User: The target is the phosphotransferase system EIIB component type 2/3 domain-containing protein from Exiguobacterium.

Target sequence: MNVYIACPCGFVTSAMAAKLFAEACSGKLSCVIQHGTYRDIPEDVDWIIYQAGTETVDHPTAHVRSVRHMLSLTEYRQLVEEWVNAYET

Starting minibinder: SLLKEAEIDVIIDVDDPNITRDKVIDAMLKKSARALEEARDADRVKIDIYLRKKGKEYPAVNLVWVYVDGEAQNPAAKGMGKEEFENVLAN

Predicted structure:
Amino acid sequence: MNVYIACPCGFVTSAMAAKLFAEACSGKLSCVIQHGTYRDIPEDVDWIIYQAGTETVDHPTAHVRSVRHMLSLTEYRQLVEEWVNAYET
Amino acid sequence: SLLKEAEIDVIIDVDDPNITRDKVIDAMLKKSARALEEARDADRVKIDIYLRKKGKEYPAVNLVWVYVDGEAQNPAAKGMGKEEFENVLAN
């Protein structure tokens, strides 16, 4: 499962967000996680996470979800639980 | 009563010649989490993160966390870009 974390902010902040999301996935989802700007979103990504209120993100095939805080582990854990539960029931 | 605010500076020492990007980001995350826990009674926490190399401090990230009813703002618009980050680690 390929996940892209889109951040309009600096590189360091997006790298921090990616590591938090990787922690949230640990033991629950097998993910390949990329991060960068909205311009660098891969065509073959399954999921895109972005910060609400910044830009509208659109993608022809990927699932797109917003979070209020790019550095909130709690929000990433909630998102992972939703994805796991959606595929089990 | 008054809004309680906490301001915390986090300094990450990167003088180790074997330092890596992943180790630095992990340190930033760990120290930020500790700062948030120490300030858990605050309504708003501001965390400024600096890299320190050879006695110099470089601003890397400015983080504002809001716990009560606001949105987190990521003030890293003036944060460190990829080239600057990698140059500090390499030099």

Expert: All structures and effects discussed here are computational predictions, assessed at the binding interface, rather than measurements.

User: What does I25L/F85P do to the binder?

Expert: It gives a predicted loss, so the starting design remains the running best. Ile25, in the first helix, lies against target Ala15, Met16 and Lys19, while Phe85, in the second, meets target Phe11 and Val12. The candidate cannot be placed reliably. Proline removes an aromatic ring and may disrupt its helix, though either mutation could be responsible.

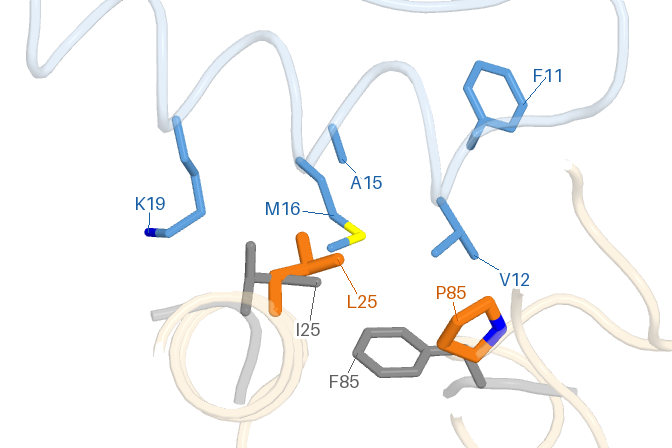
I25L/F85P with target Phe11, Val12, Ala15, Met16 and Lys19, showing old side chains in gray, new ones in orange and target residues in blue. Only one of the repeated predictions is pictured each time, with dashes for its possible hydrogen bonds; the description keeps to bonds found in a majority of the models.

User: What about D22Y/D26E/V66A/M80P?

Expert: This candidate is predicted to be deleterious and is dropped. Asp22 and Asp26 both form salt bridges with target Lys19, loop residue Met80 grazes target Gly10, Phe11 and Val12, and Val66 makes no lasting contact. The new binding geometry is uncertain, but losing a charge at 22 or stiffening the loop could hurt.

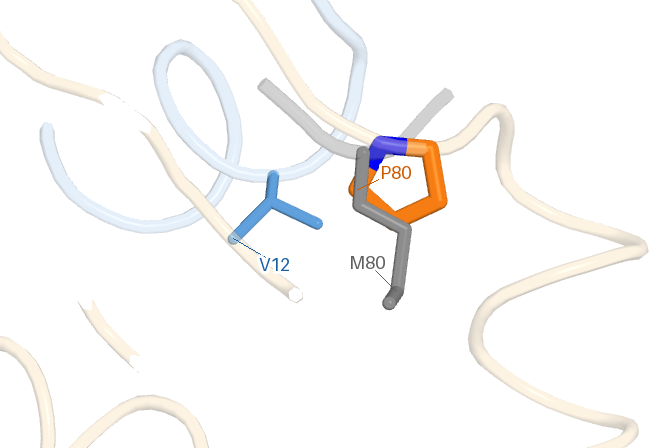
M80P with target Val12.

User: And I25E/E71Y?

Expert: The predicted loss is large, and no dependable complex emerges. Glu71, in the fourth strand, has no consistent partner to lose. The likelier cause is glutamate at 25, which puts a charge where isoleucine covers the nonpolar target residues Ala15 and Met16.

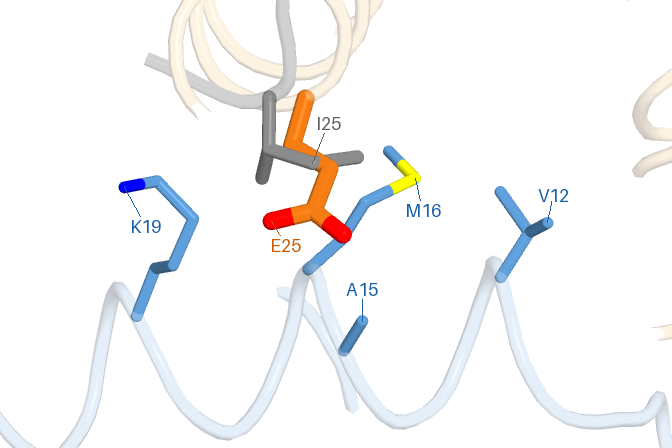
I25E with target Val12, Ala15, Met16 and Lys19.

User: How does I49L/A76E fare?

Expert: It is predicted to be neutral and is not kept. These strand residues give up only faint contacts, Ile49 with target Met16 and Ala76 with target Cys9. Elsewhere, Met80 gains backbone hydrogen bonds to target Phe11 and Val12 while Ala72 leaves target His69, changes that may offset each other.

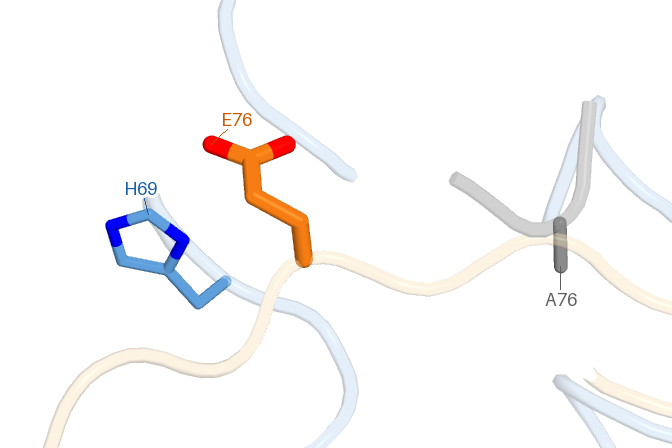
A76E with target His69, the old binder overlaid on the new pose.

User: What about A76Y?

Expert: A predicted gain makes this the running best. Tyr76 loses alanine's light touch on target Cys9 and finds no steady partner, so the benefit seems indirect. Val61 now meets target Met16, and Gln73 replaces Ala72 against target His69, adding a hydrogen bond.

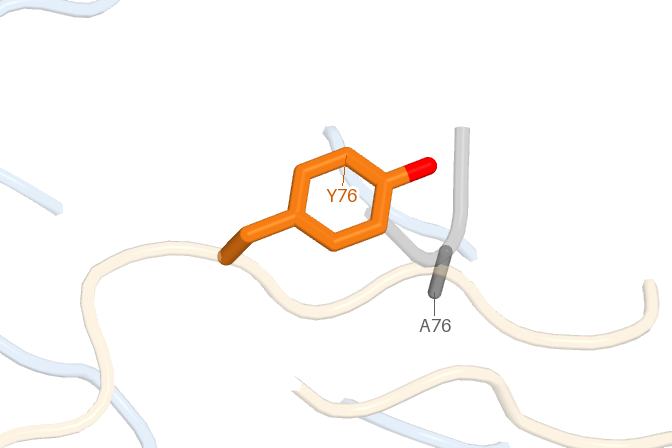
A76Y, with the old binder overlaid on the new pose.

User: What does R21V do?

Expert: It is predicted to be neutral, so Arg21 stays. Either side chain reaches target Phe11 from the first helix, suggesting that nonpolar surface matters more there than charge. The binder shifts, bringing Leu36, Ile49 and Trp65 against target Leu71, Met16 and His69, respectively, but surrendering the recent Val61 and Gln73 contacts.

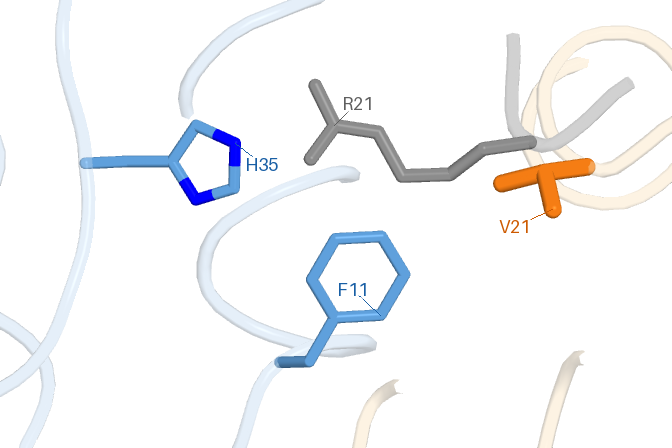
R21V with target Phe11 and His35.

User: And I25V/L29R?

Expert: This pair is predicted to be strongly deleterious, with no trustworthy placement. Leu29 normally rests on target Met16, Lys19 and Leu20, beside Ile25. Valine trims this hydrophobic helix face, and arginine brings positive charge near target Lys19. Either could contribute.

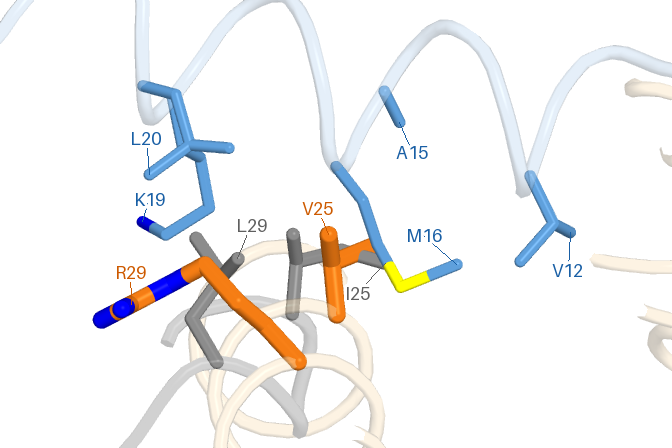
I25V/L29R with target Val12, Ala15, Met16, Lys19 and Leu20.

User: How about M28I/K78E?

Expert: It is predicted to be beneficial, and both mutations join A76Y in the running best. In the first helix, Ile28 keeps methionine's contact with target Met16 but not with target Val12, which Val61 also leaves. On the fourth strand, Glu78 skims target Cys9 and Thr13 as lysine does, despite the reversed charge. These contacts do not explain the gain.

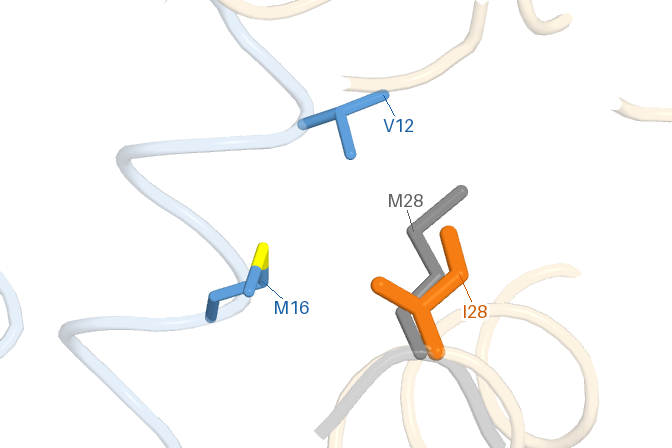
M28I with target Val12 and Met16.

User: What happens with N74P?

Expert: The result is a predicted loss, and the candidate is set aside. Asn74, in the fourth strand, sits against target Leu71, whereas proline only brushes target Gln51, Ala52, Arg68 and His69. Pro75 picks up target His69 and Ala77 target Cys9, but Gly79 loses its backbone hydrogen bond to target Thr13. In this sequence context, proline seems to seat the strand less well.

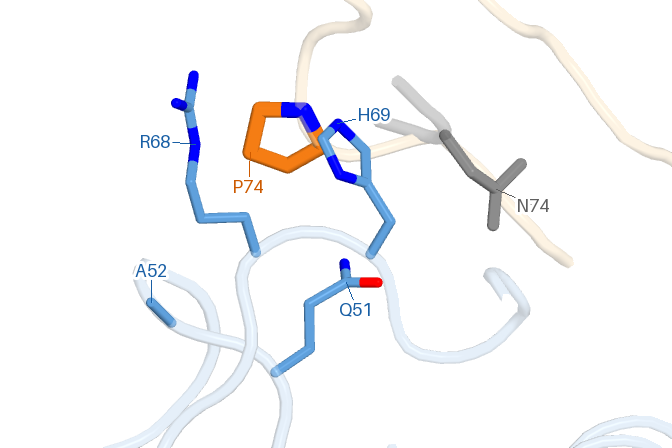
N74P with target Gln51, Ala52, Arg68 and His69, the old binder overlaid on the new pose.

User: And I25V/E78D/M80W/F85Y?

Expert: Together they bring a large predicted loss. Val25 and Asp78 keep their predecessors' contacts, but Tyr85 loses target Val12. Met80 rests on that valine and bonds through its backbone to target Phe11 and Val12, while Trp80 merely grazes them. Val61, Asn74 and Gly79 also let go of target Met16, Leu71 and Cys9, respectively. Bulky tryptophan may unseat the loop, though its effect is not isolated.

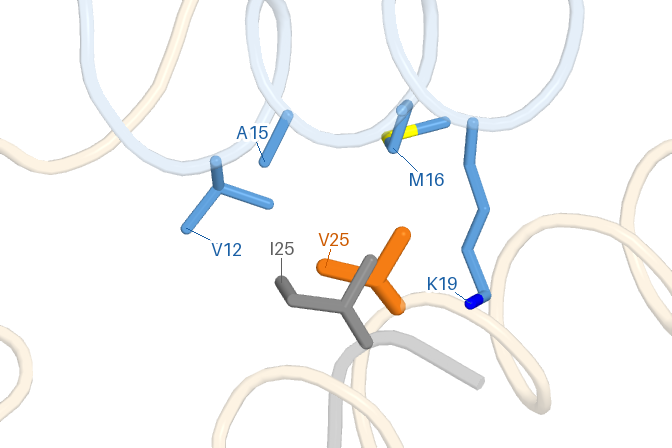
I25V with target Val12, Ala15, Met16 and Lys19.

User: What does M80T do?

Expert: It is predicted to be deleterious. Thr80 keeps the backbone hydrogen bond to target Val12, but loses the packing there and the bond to target Phe11. Gly79 loses its bond to target Cys9, although Val61 regains target Val12. A short, branched side chain may hold the loop's backbone in a less suitable shape.

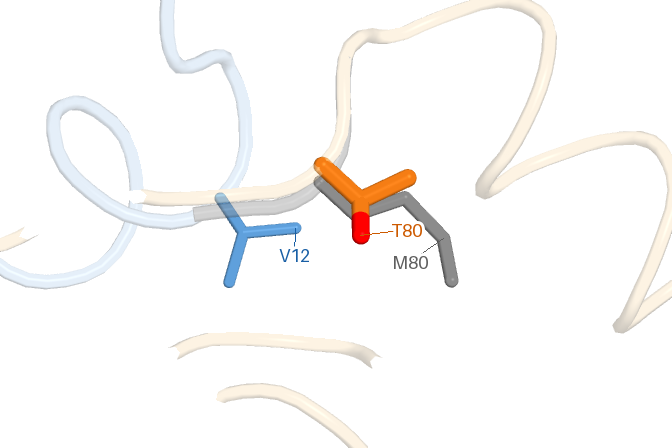
M80T with target Val12.

User: And M80Q?

Expert: Here the predicted loss is large, so Met80 stays. Glutamine holds none of methionine's contacts, and the binder moves. Glu71 forms a salt bridge with target Arg68, and Ala72 and Asn74 hydrogen-bond to target His69 and Gln51, but Val61, Asn74 and Gly79 release target Met16, Leu71 and Cys9. Glutamine is similar in size to methionine, so nonpolar character probably matters alongside shape.

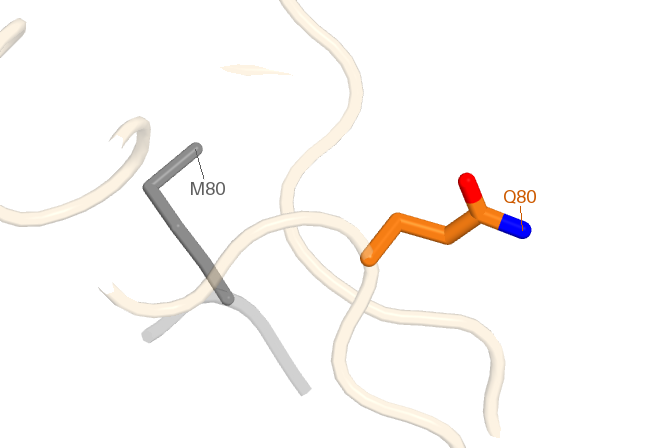
M80Q, with the old binder overlaid on the new pose.

User: How does I25W/L29F/A77V/K82V fare?

Expert: It is predicted to be strongly deleterious, leaving the binder's position unresolved. Ile25 and Leu29 flank target Met16 and Lys19, Ala77 lightly touches target Cys9, Thr13 and Leu71, and Lys82 lies on target Phe11. Aromatic rings may overcrowd the first helix's contact face, but the valines could also contribute.

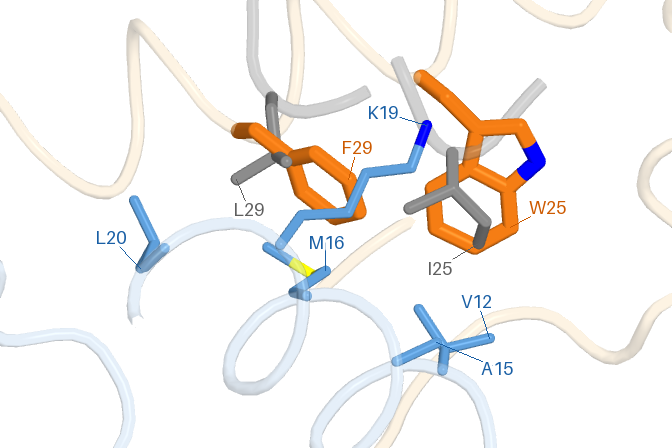
I25W/L29F with target Val12, Ala15, Met16, Lys19 and Leu20.

User: What about P59K/A72P?

Expert: A large predicted loss follows, without a reliable complex. Neither original residue steadily touches the target in the running best, so contacts offer no explanation. Removing a proline from the third strand and adding one to the fourth may distort the binder's sheet.

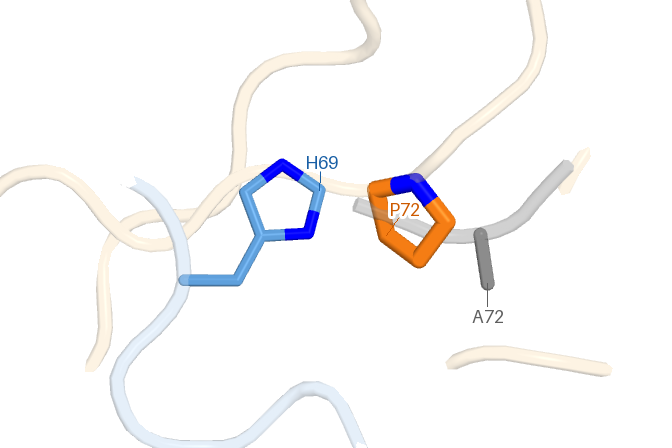
A72P with target His69.

User: What does S32T do?

Expert: It is predicted to be strongly deleterious. Serine and threonine both just reach target Met16 from the first helix. Leu63 replaces Asn74 against target Leu71, Val61 leaves target Met16, and Gly79 loses its bond to target Thr13. Branching next to the backbone may fit poorly here and disturb the surrounding packing.

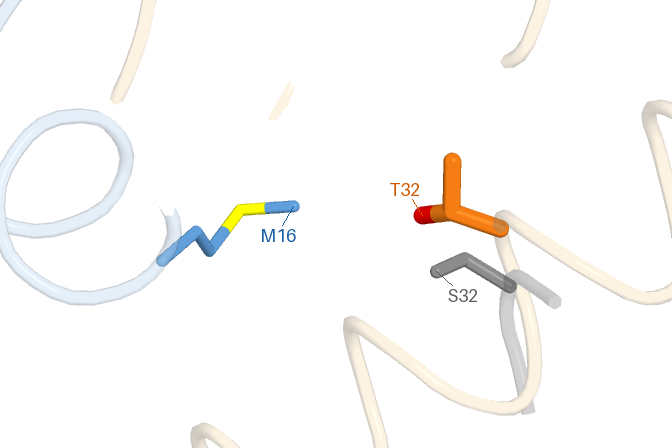
S32T with target Met16.

User: And S32M/N74P/P75Q/K82L?

Expert: This candidate gives a predicted gain and becomes the running best. Long, unbranched Met32 settles against target Met16, which serine hardly reaches. Pro74 keeps asparagine's contact with target Leu71 and adds target His69 and Ser72. Gln75 still only grazes target His69, and Leu82 takes over lysine's contact with target Phe11. Since N74P alone is a predicted loss, its context evidently matters. Replacing the neighboring Pro75 may let it fit, but no single mutation can be credited.

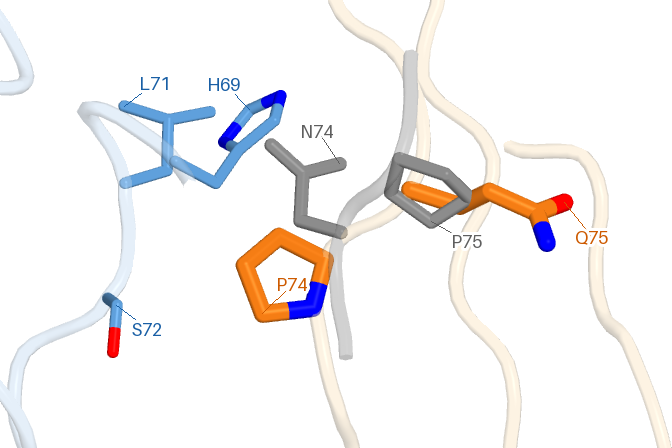
N74P/P75Q with target His69, Leu71 and Ser72.

User: How about D22W/P74M/E78A/F85A?

Expert: The predicted loss is large, and the candidate has no convincing placement. The mutations replace Asp22, paired with target Lys19, Pro74 against target His69, Leu71 and Ser72, Glu78 against target Cys9, and Phe85 against target Phe11 and Val12. With so much of the interface altered, the cause cannot be narrowed down.

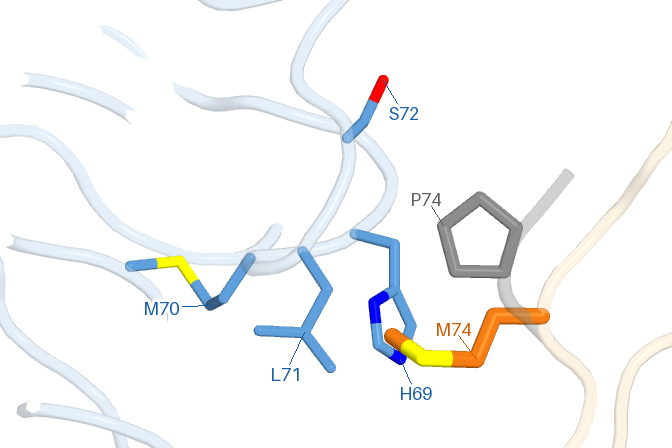
P74M with target His69, Met70, Leu71 and Ser72, the candidate overlaid on the earlier design's pose.

User: What happens with I25L/I28W/A77E/G79T?

Expert: It is predicted to be strongly deleterious, with no clear binding arrangement. In the running best, Ile25 and Ile28 share target Met16, Ala77 meets target Leu71, and Gly79's backbone bonds to target Cys9 and Thr13. Added bulk at 28 or 79 could obstruct this close approach, and glutamate at 77 may suit the target's leucine poorly.

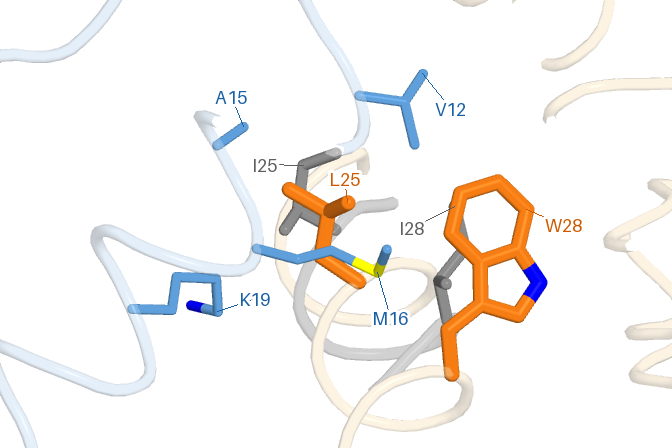
I25L/I28W with target Val12, Ala15, Met16 and Lys19.

User: And D22L?

Expert: That is a predicted loss, so Asp22 stays. Leucine reduces the salt bridge with target Lys19 to a glancing contact, and Glu78 no longer rests on target Cys9. This lone mutation suggests that negative charge at 22 is useful.

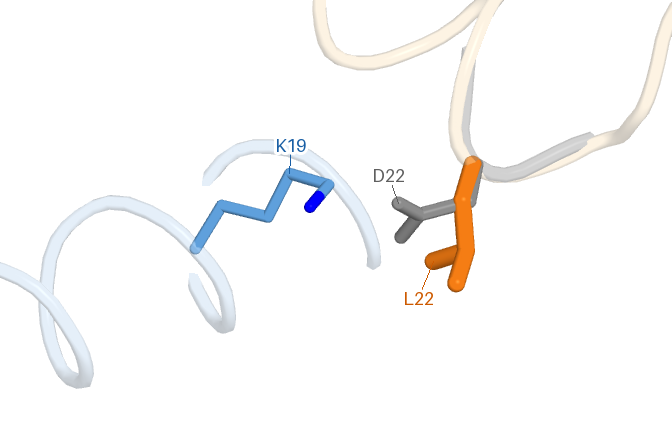
D22L with target Lys19.

User: Which design is best overall?

Expert: The one carrying M28I/S32M/N74P/P75Q/A76Y/K78E/K82L, a large predicted gain over the start, with a confidently modelled interface.

Final sequence: SLLKEAEIDVIIDVDDPNITRDKVIDAILKKMARALEEARDADRVKIDIYLRKKGKEYPAVNLVWVYVDGEAQPQYAEGMGLEEFENVLAN

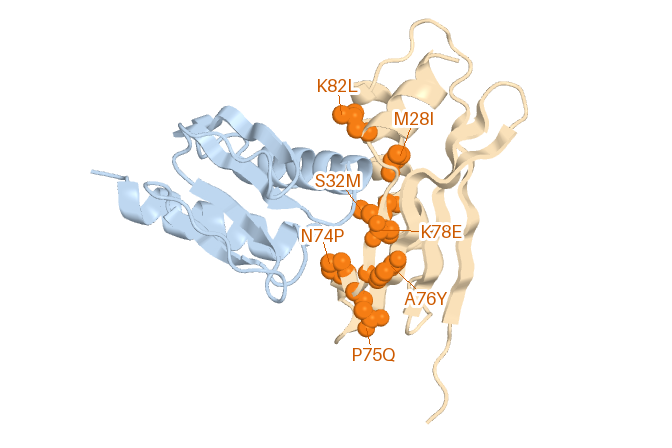
The final complex, with the target in pale blue, the binder in pale orange and side chains that differ from the start as orange spheres.

User: What does this target want from a binder?

Expert: The predictions favor a nonpolar helix face around target Met16, supplied by Ile25, Ile28, Leu29 and Met32, with acidic Asp22 and Asp26 pairing with target Lys19. Val61 adds to the cover on that methionine, while hydrophobic Leu82 and Phe85 meet target Phe11.

They also favor a close backbone fit, with Gly79 bonding to target Cys9 and Thr13, and Met80 to target Phe11 and Val12. A flexible, nonpolar side chain at 80 appears to support that fit. Nearby, Glu78 meets target Cys9, compact Pro74 and Ala77 meet target Leu71, and Tyr76 seems to help indirectly. Pro74 is favored only with its accompanying mutations.

The predictions argue against leucine at 22, threonine at 32, and threonine or glutamine at 80. Less certainly, because the mutations come in groups, they disfavor charged or aromatic residues at 25 and 29, added bulk at 79, proline at 72, and replacing Phe85.